Engineer: The target is a segment of human Mucin-6 (MUC6), a gel-forming mucin of the stomach. Its sequence is: GHCSLEGGSFVTTFDARPYRFHGTCTYILLQSPQLPEDGALMAVYDKSGVSHSETSLVAVVYLSRQDKIVISQDEVVTNNGEAKWLPYKTRNITVFRQTSTHLQMATSFGLELVVQLRPIFQAYVTVGPQFRGQTRGLCGNFNGDTTDDFTTSMGIAEGTASLFVDSWRAGNCPAALERETDPCS

The starting design is an 85-residue minibinder: SMKRIRVYIEVEGDPEKIEEAALKIEEIAKELGVDVFVFVREEDGKTTVVILVEGDEEKVKEFVERVREILKELGAKVEVEEEEL

This is the structural model for those sequences.
Amino acid sequence: GHCSLEGGSFVTTFDARPYRFHGTCTYILLQSPQLPEDGALMAVYDKSGVSHSETSLVAVVYLSRQDKIVISQDEVVTNNGEAKWLPYKTRNITVFRQTSTHLQMATSFGLELVVQLRPIFQAYVTVGPQFRGQTRGLCGNFNGDTTDDFTTSMGIAEGTASLFVDSWRAGNCPAALERETDPCS
Amino acid sequence: SMKRIRVYIEVEGDPEKIEEAALKIEEIAKELGVDVFVFVREEDGKTTVVILVEGDEEKVKEFVERVREILKELGAKVEVEEEEL
Repeated sequence: GHCSLEGGSFVTTFDARPYRFHGTCTYILLQSPQLPEDGALMAVYDKSGVSHSETSLVAVVYLSRQDKIVISQDEVVTNNGEAKWLPYKTRNITVFRQTSTHLQMATSFGLELVVQLRPIFQAYVTVGPQFRGQTRGLCGNFNGDTTDDFTTSMGIAEGTASLFVDSWRAGNCPAALERETDPCS
Repeated sequence: SMKRIRVYIEVEGDPEKIEEAALKIEEIAKELGVDVFVFVREEDGKTTVVILVEGDEEKVKEFVERVREILKELGAKVEVEEEEL
């Protein structure tokens, strides 16, 4: 299964359902029982241009009980707040420079993340077949049916991307204060 | 520098009641200056809400105490696990 996060806050789910949103928070991309130690993949979005309505990906976070790996647009990789030189290995995860413009996080549990650093910060999530029907979050449920890919964190299928995306908000949203003060939102 | 810790709070209970508390929990996190992540986990047909908080040890412990009180008032079952970073 493939999920992509491309410029302008465009997302394509594991079931190939495309959508766009305008948000400035941390969101759950992928949760699954296939991710060990309560793992979750998250995406951080912030304002990206001269318009307050434009947002773009600024970081990807893999979070588990043991690790908090952050790959950010400033090209720094951290784990649990400490900067790491590449290649960086844990027991189940290897982060390495794939090319001059791309980083890769490979795992032993069927998750692969490729991050394009330049010219635009983008991310590509690949999961093995064991994840079929067992994913939740912005990347959808991977059940082969696009009609319920907008399933909220409470299990409600929505017809609009905005309600779906808002339900997957996780934690700190520093740019959310800027959205609250935007007169055109 | 000051000691940083990470705490997992696992909550079982009525999802609607826990969702109502989520805004208050996030406000407490902002007040104390700690990082919080809230997500849902499903195991064996059960839904568990996981609250992960990390930051300064003293502030995280205060966060946990205040959140535990809120969740106890909702009748939720709460388990807490601490990890040093």

What is the site like?

Analyst: It spans target strands bearing Thr26, Ile28, Met42, Leu63 and Lys68, and loops that include Arg65, Met154 and Ala170 to Asn172. Every structure and outcome here is computed, and none is measured.

Engineer: The starting binder has no reliable pose on the target. Say we engineer p.Val36Gln/p.Phe39Gln/p.Arg41Asn into its second strand. Gain, loss, or no real change in binding?

Analyst: No real change is predicted. With these polar amides the binder still finds no definite position, so the starting design remains our baseline, the best so far.

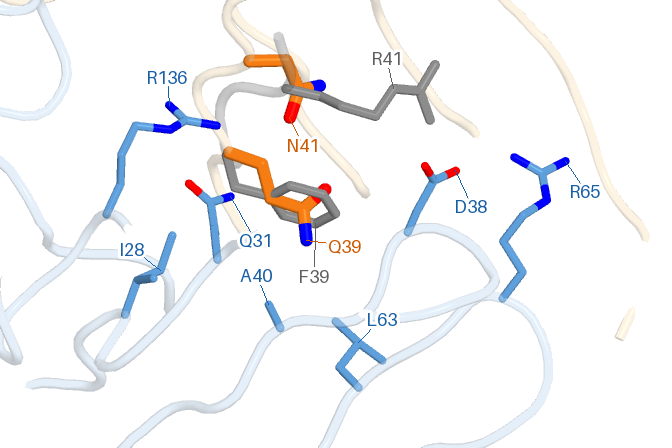
Binder substitutions p.Phe39Gln/p.Arg41Asn with target Ile28, Asp38 and Leu63, showing old side chains in gray, new ones in orange and target residues in blue. Throughout, dashed lines are the polar contacts of just the one model drawn; the text counts only contacts that most of the models share.

Engineer: The next trial is p.Asp35Glu/p.Val36Ile/p.Thr48Val, in the second and third strands. Does this variant lose affinity?

Analyst: No, it gains predicted affinity and becomes the baseline. Binder Glu35 forms a salt bridge with target Lys68, Ile36 grazes the target's Ala170 loop, and Val48 makes no lasting contact. Glutamate's extra reach may help, though no substitution is tested alone.

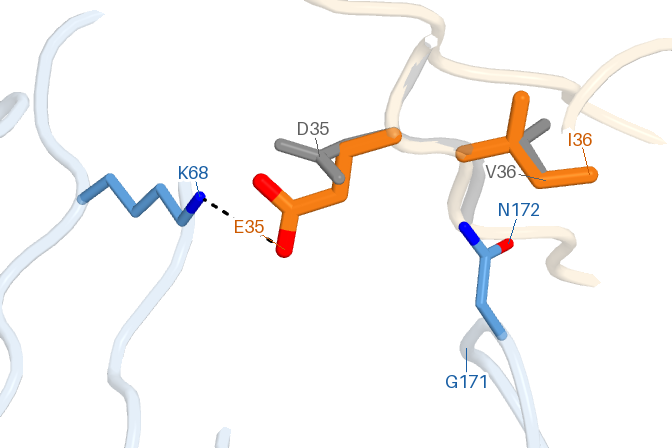
Binder p.Asp35Glu/p.Val36Ile with target Lys68, Gly171 and Asn172.

Engineer: Binder Leu52, in the third strand, rests against target Leu63. Predict the outcome of p.Ile36Val/p.Leu52Phe on complex formation.

Analyst: It is predicted to be favoured, and both are carried forward. Val36 skims the same loop as isoleucine, while Phe52 covers target Leu63, Ser64 and Arg65. Binder Tyr8 shifts its hydrogen bond to target Asp38, and salt bridges to Arg65 disappear. Broader packing may outweigh that loss, but either substitution could be responsible.

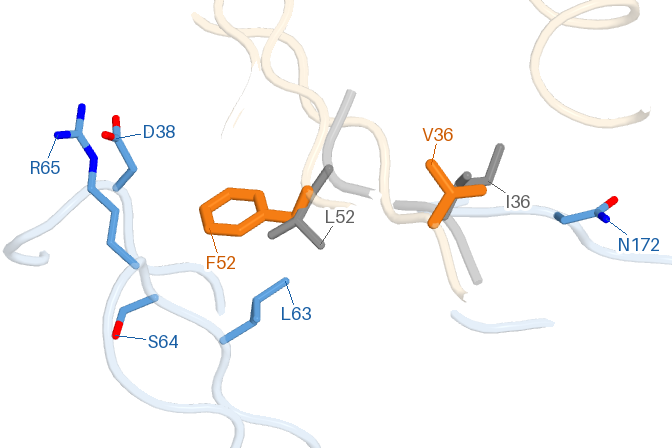
Binder p.Ile36Val/p.Leu52Phe with target Leu63, Ser64, Arg65 and Asn172.

Engineer: Binder Arg6, in the first strand, hydrogen-bonds to target Asn80, and Glu54, in the third, pairs with target Lys68. Say we introduce p.Arg6Tyr/p.Phe52Leu/p.Glu54Thr. Gain, loss, or no real change?

Analyst: A large predicted loss, so the baseline stays. The binder no longer docks reliably. Removing the charged side chains that hold Asn80 and Lys68 is a plausible cause.

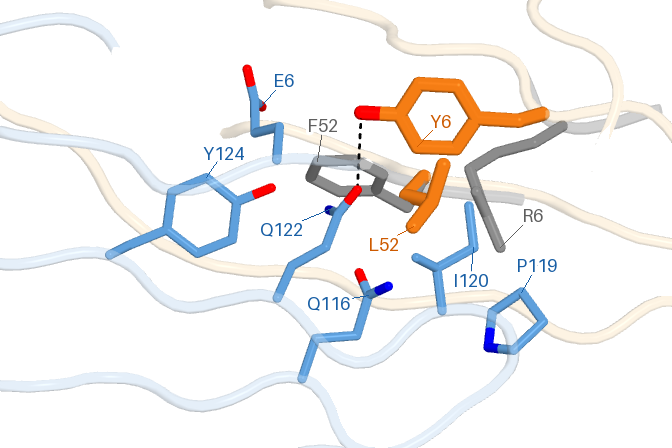
Binder p.Arg6Tyr/p.Phe52Leu, with the old binder laid onto the new pose, beside target Gln116, Ile120 and Tyr124.

Engineer: Binder Val38 makes a backbone-to-backbone hydrogen bond with target Ala170, and the terminal Leu85 touches target Asn80. Does p.Val38Leu/p.Leu85Tyr lose affinity?

Analyst: Yes, predicted affinity falls, and neither is kept. Tyr85 still meets Asn80, but Leu38 lacks the backbone bond and only brushes target Ile28, Gln31 and Gly171. Binder Val40 also loses its backbone bond to target Arg136. Valine suits strands, so leucine may disturb this strand's alignment.

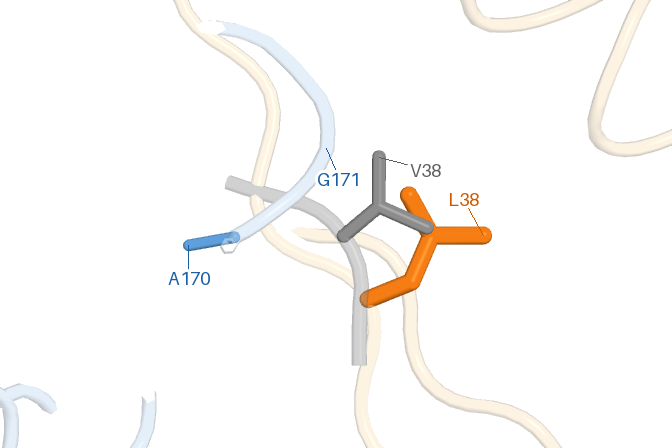
Binder p.Val38Leu with target Ala170 and Gly171.

Engineer: In the binder's third strand, Val50 has no regular partner, while Phe52 covers target Leu63 to Arg65. What does p.Val50Thr/p.Phe52Leu do to complex formation?

Analyst: It is predicted to be favoured, giving a new baseline. Thr50 has no regular partner either, Leu52 touches only Leu63, and binder Tyr8 lets go of target Asp38. The contacts don't explain the gain, but the ring at position 52 appears dispensable.

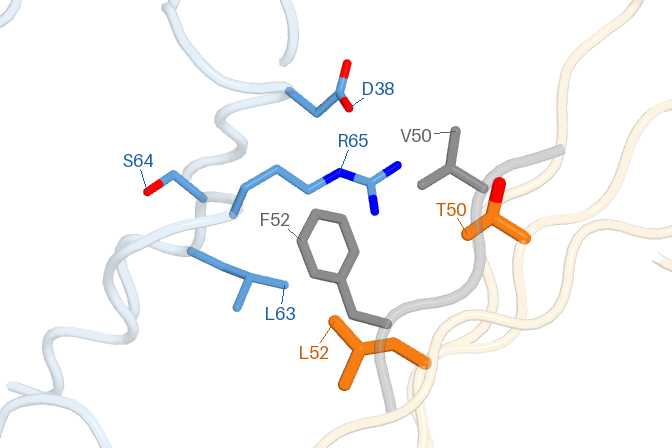
Binder p.Val50Thr/p.Phe52Leu with target Asp38, Leu63 and Arg65.

Engineer: Binder Leu23, in the first helix, and Thr50 lack stable target contacts, and Val36 grazes target Ala170 and Asn172. Suppose we make p.Leu23Ala/p.Val36Thr/p.Thr50Val. Gain, loss, or neither?

Analyst: A predicted loss, so the baseline holds. That is despite a hydrogen bond from Thr36 to target Asn172 and a salt bridge from binder Arg41 to target Asp38. Shrinking Leu23 might weaken the binder's own core, which interface contacts wouldn't reveal.

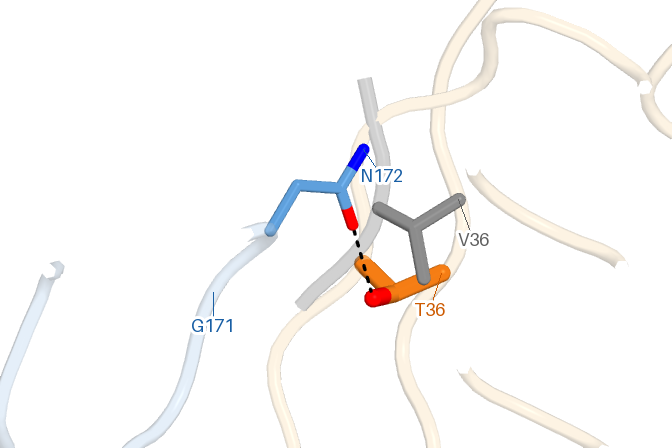
Binder p.Val36Thr with target Gly171 and Asn172.

Engineer: Binder Glu54 lies against target Lys68 in a salt bridge. Does the p.Thr50Val/p.Glu54Tyr variant lose affinity?

Analyst: No, modelled affinity is about the same, and the baseline is unchanged. Tyr54 leans on target Leu63 and Lys68, while Val50 has no steady partner. Ring packing may compensate for the lost charge pair, so that particular salt bridge seems replaceable.

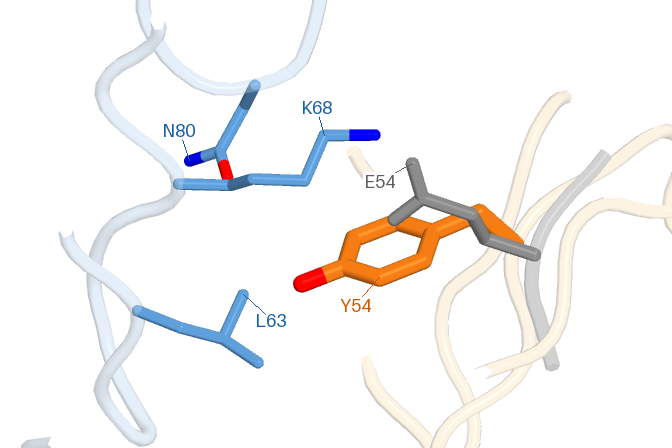
Binder p.Glu54Tyr with target Leu63, Lys68 and Asn80.

Engineer: Binder Phe37, in the second strand, contacts target Thr26, Met42, Lys68 and Ala170. Predict the effect of p.Phe37Leu/p.Thr50Val.

Analyst: Complex formation is predicted to be favoured, and both enter the baseline. Leu37 keeps those partners except Lys68, and binder Val38 gains a backbone bond to target Gly171. A smaller side chain may let the strand settle closer. Val50 still has no partner and also appears in trials without a gain, which points toward Leu37 without proving it.

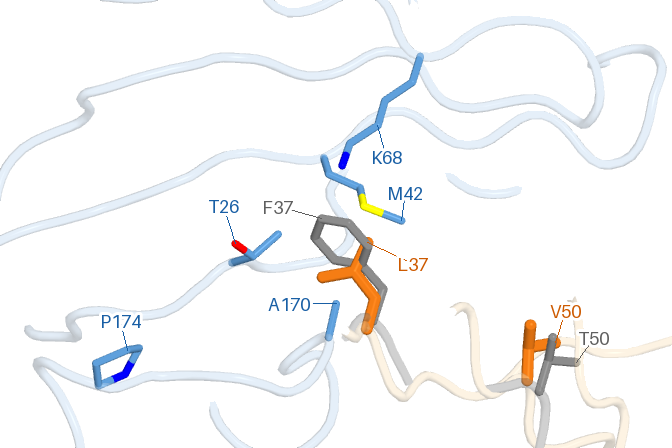
Binder p.Phe37Leu/p.Thr50Val with target Thr26, Met42, Lys68 and Ala170.

Engineer: Binder Glu26, in the first helix, touches target Gly171, and Leu52 now lacks a steady contact. Say we build p.Glu26Tyr/p.Leu52Trp. Gain, loss, or no real change?

Analyst: No real change is predicted, and neither is kept. Tyr26 hydrogen-bonds to the Gly171 backbone and Trp52 lies on target Leu63 and Lys68, but binder Val38 loses its bond to Gly171. These effects may cancel.

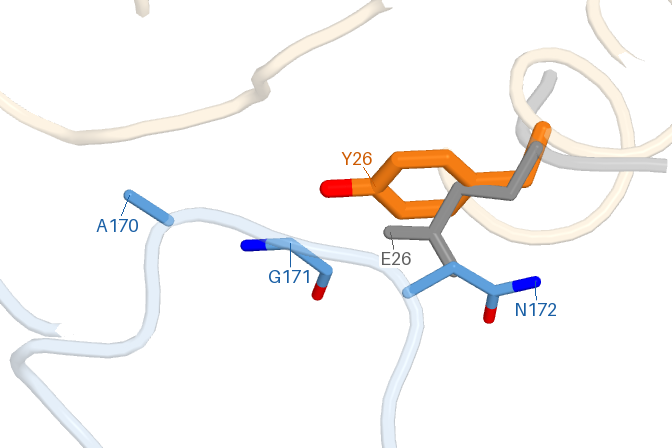
Binder p.Glu26Tyr with target Ala170, Gly171 and Asn172.

Engineer: Binder Leu23 still has no target partner, and Leu37 sits on target Thr26, Met42 and Ala170. Does p.Leu23Tyr/p.Leu37Phe lose affinity?

Analyst: Yes, predicted affinity drops sharply, and the baseline stands. Tyr23 only skims target Arg169, Ala176 and Arg179. Phe37 trades Met42 for Lys68, and the bond from binder Val38 to target Gly171 disappears. Extra bulk at either position could push the strand away from that loop.

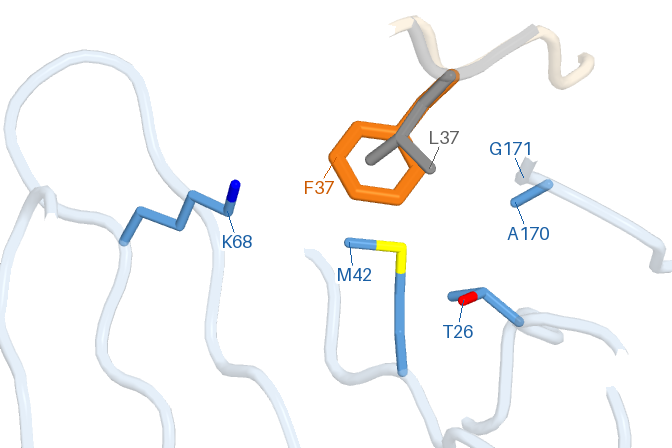
Binder p.Leu37Phe with target Thr26, Met42, Lys68 and Ala170.

Engineer: Binder Tyr8, in the first strand, hydrogen-bonds to the backbone of target Ser64 and rests on Arg65. How does p.Tyr8Trp affect complex formation?

Analyst: It is predicted to be favoured, and Trp8 joins the baseline. The hydrogen bond goes, but the larger ring spreads across target Leu63, Ser64 and Arg65. This substitution comes alone, so it earns the credit. The patch probably rewards broad packing more than a hydroxyl's bond.

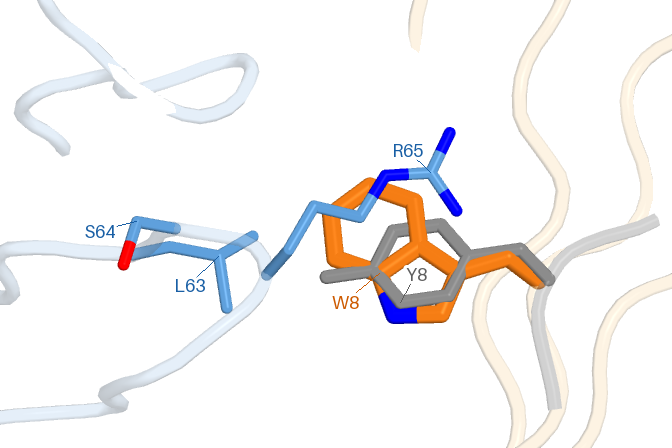
Binder p.Tyr8Trp with target Leu63, Ser64 and Arg65.

Engineer: Binder Leu52 now shares target Leu63 with Trp8, and Leu37 keeps its partners. Say we introduce p.Trp8Tyr/p.Leu37Phe/p.Leu52Tyr. Gain, loss, or neither?

Analyst: A large predicted loss, so none is kept. Tyr8 and Tyr52 both hydrogen-bond to target Asp38 and Arg65, while Phe37 leaves target Thr26 and Ala170, and binder Glu10 loses its salt bridge to Arg65. New polar bonds, which must compete with water, apparently cannot repay what is lost.

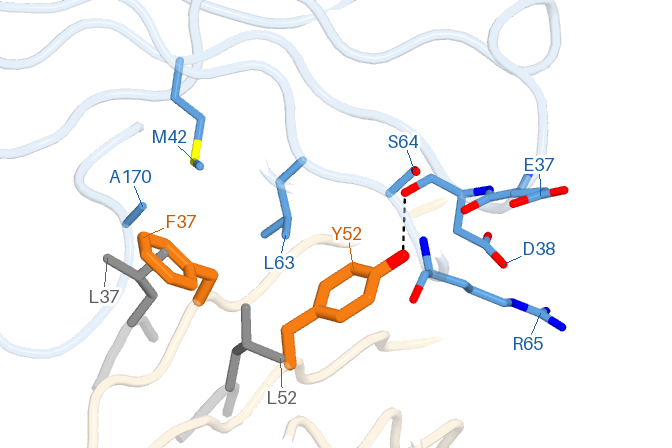
Binder p.Leu37Phe/p.Leu52Tyr with target Asp38, Met42, Leu63 and Arg65.

Engineer: Binder Val40, in the second strand, touches target Ser153 and makes a backbone bond to target Gln31. Does p.Trp8Tyr/p.Leu37Phe/p.Val40Ile lose affinity?

Analyst: Yes, the computed loss is large, and the baseline stays. Ile40 keeps valine's contacts, but Tyr8 misses target Leu63 and Phe37 misses target Ala170. The two reversions are therefore the likelier cause, although isoleucine isn't cleared.

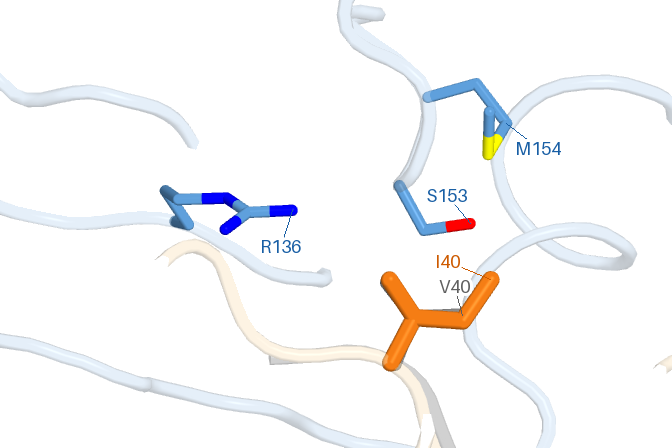
Binder p.Val40Ile with target Arg136, Ser153 and Met154.

Engineer: In the binder's first helix, Glu19 has no steady partner and Glu26 grazes target Gly171 and Asn172. Binder Phe39 contacts target Ile28, Leu63 and Ala170. Predict the outcome of p.Glu19Phe/p.Glu26Tyr/p.Phe39Tyr.

Analyst: Complex formation is predicted to be essentially unaffected, so the baseline remains. Phe19 reaches target Met154, Tyr26 bonds to the Gly171 backbone, and Tyr39 swaps Leu63 for Met42. Binder Thr47 loses Met154, so the rings may mostly redistribute packing.

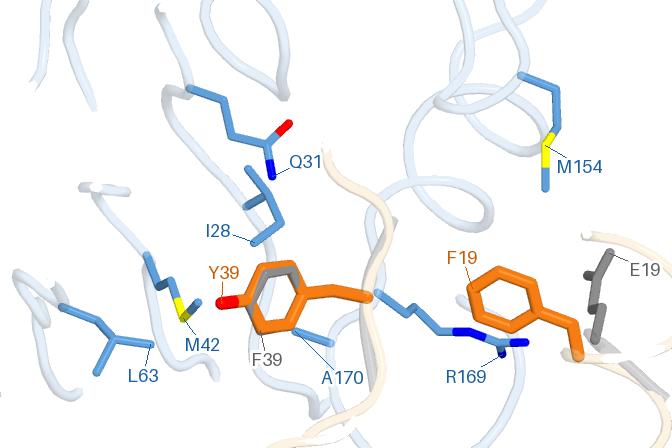
Binder p.Glu19Phe/p.Phe39Tyr with target Ile28, Met42, Met154 and Ala170.

Engineer: In the baseline, Thr47 of the binder's third strand touches target Met154. Say we engineer p.Glu19Leu/p.Thr47Leu. Gain, loss, or no real change?

Analyst: A predicted gain, and both are kept. Leu47 lies against Met154 and Leu19 brushes it, although binder Glu42 loses a salt bridge to target Arg136. Nonpolar neighbours probably suit methionine better, but the two contributions can't be separated.

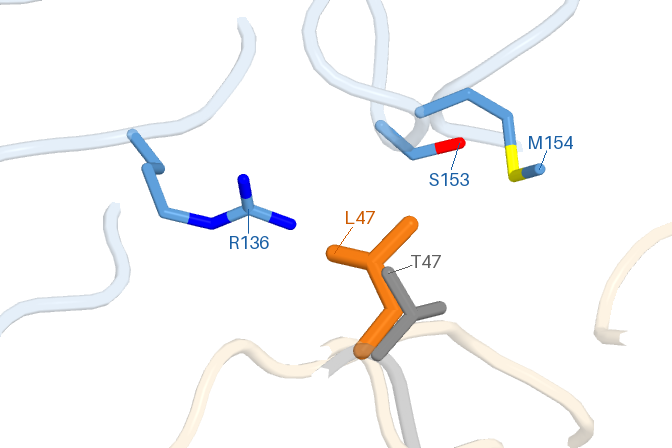
Binder p.Thr47Leu with target Arg136, Ser153 and Met154.

Engineer: Which design is best overall?

Analyst: The one carrying p.Tyr8Trp/p.Glu19Leu/p.Asp35Glu/p.Phe37Leu/p.Thr47Leu/p.Thr48Val. It is predicted to bind far better than the start, with a confidently modelled interface: SMKRIRVWIEVEGDPEKILEAALKIEEIAKELGVEVLVFVREEDGKLVVVILVEGDEEKVKEFVERVREILKELGAKVEVEEEEL

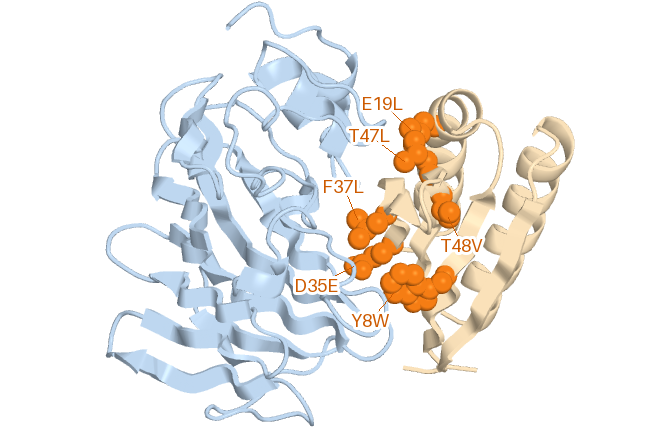
The whole final complex, with the target pale blue, the binder pale orange and side chains that differ from the start as orange spheres.

Engineer: What does this target want from a binder?

Analyst: The predictions favour a strand held by backbone bonds, from binder Val38 to target Ala170 and from Val40 to target Gln31, with nonpolar side chains alongside. Binder Leu37 fits against target Thr26 and Met42, and Phe39 against Ile28. They also favour a broad tryptophan ring at binder position 8, over target Leu63 to Arg65, and leucines at 19 and 47 near target Met154. Around that packing, binder Glu35 and Glu54 pair with target Lys68, Glu10 and Glu81 with target Arg65, and Arg6 bonds to target Asn80.

They disfavour returning to tyrosine at binder position 8. Less certainly, since these come in combinations, they disfavour phenylalanine at 37, leucine at 38, resizing Leu23, and removing Arg6 and Glu54 together. Extra rings or side-chain hydrogen bonds are no guarantee of better predicted binding.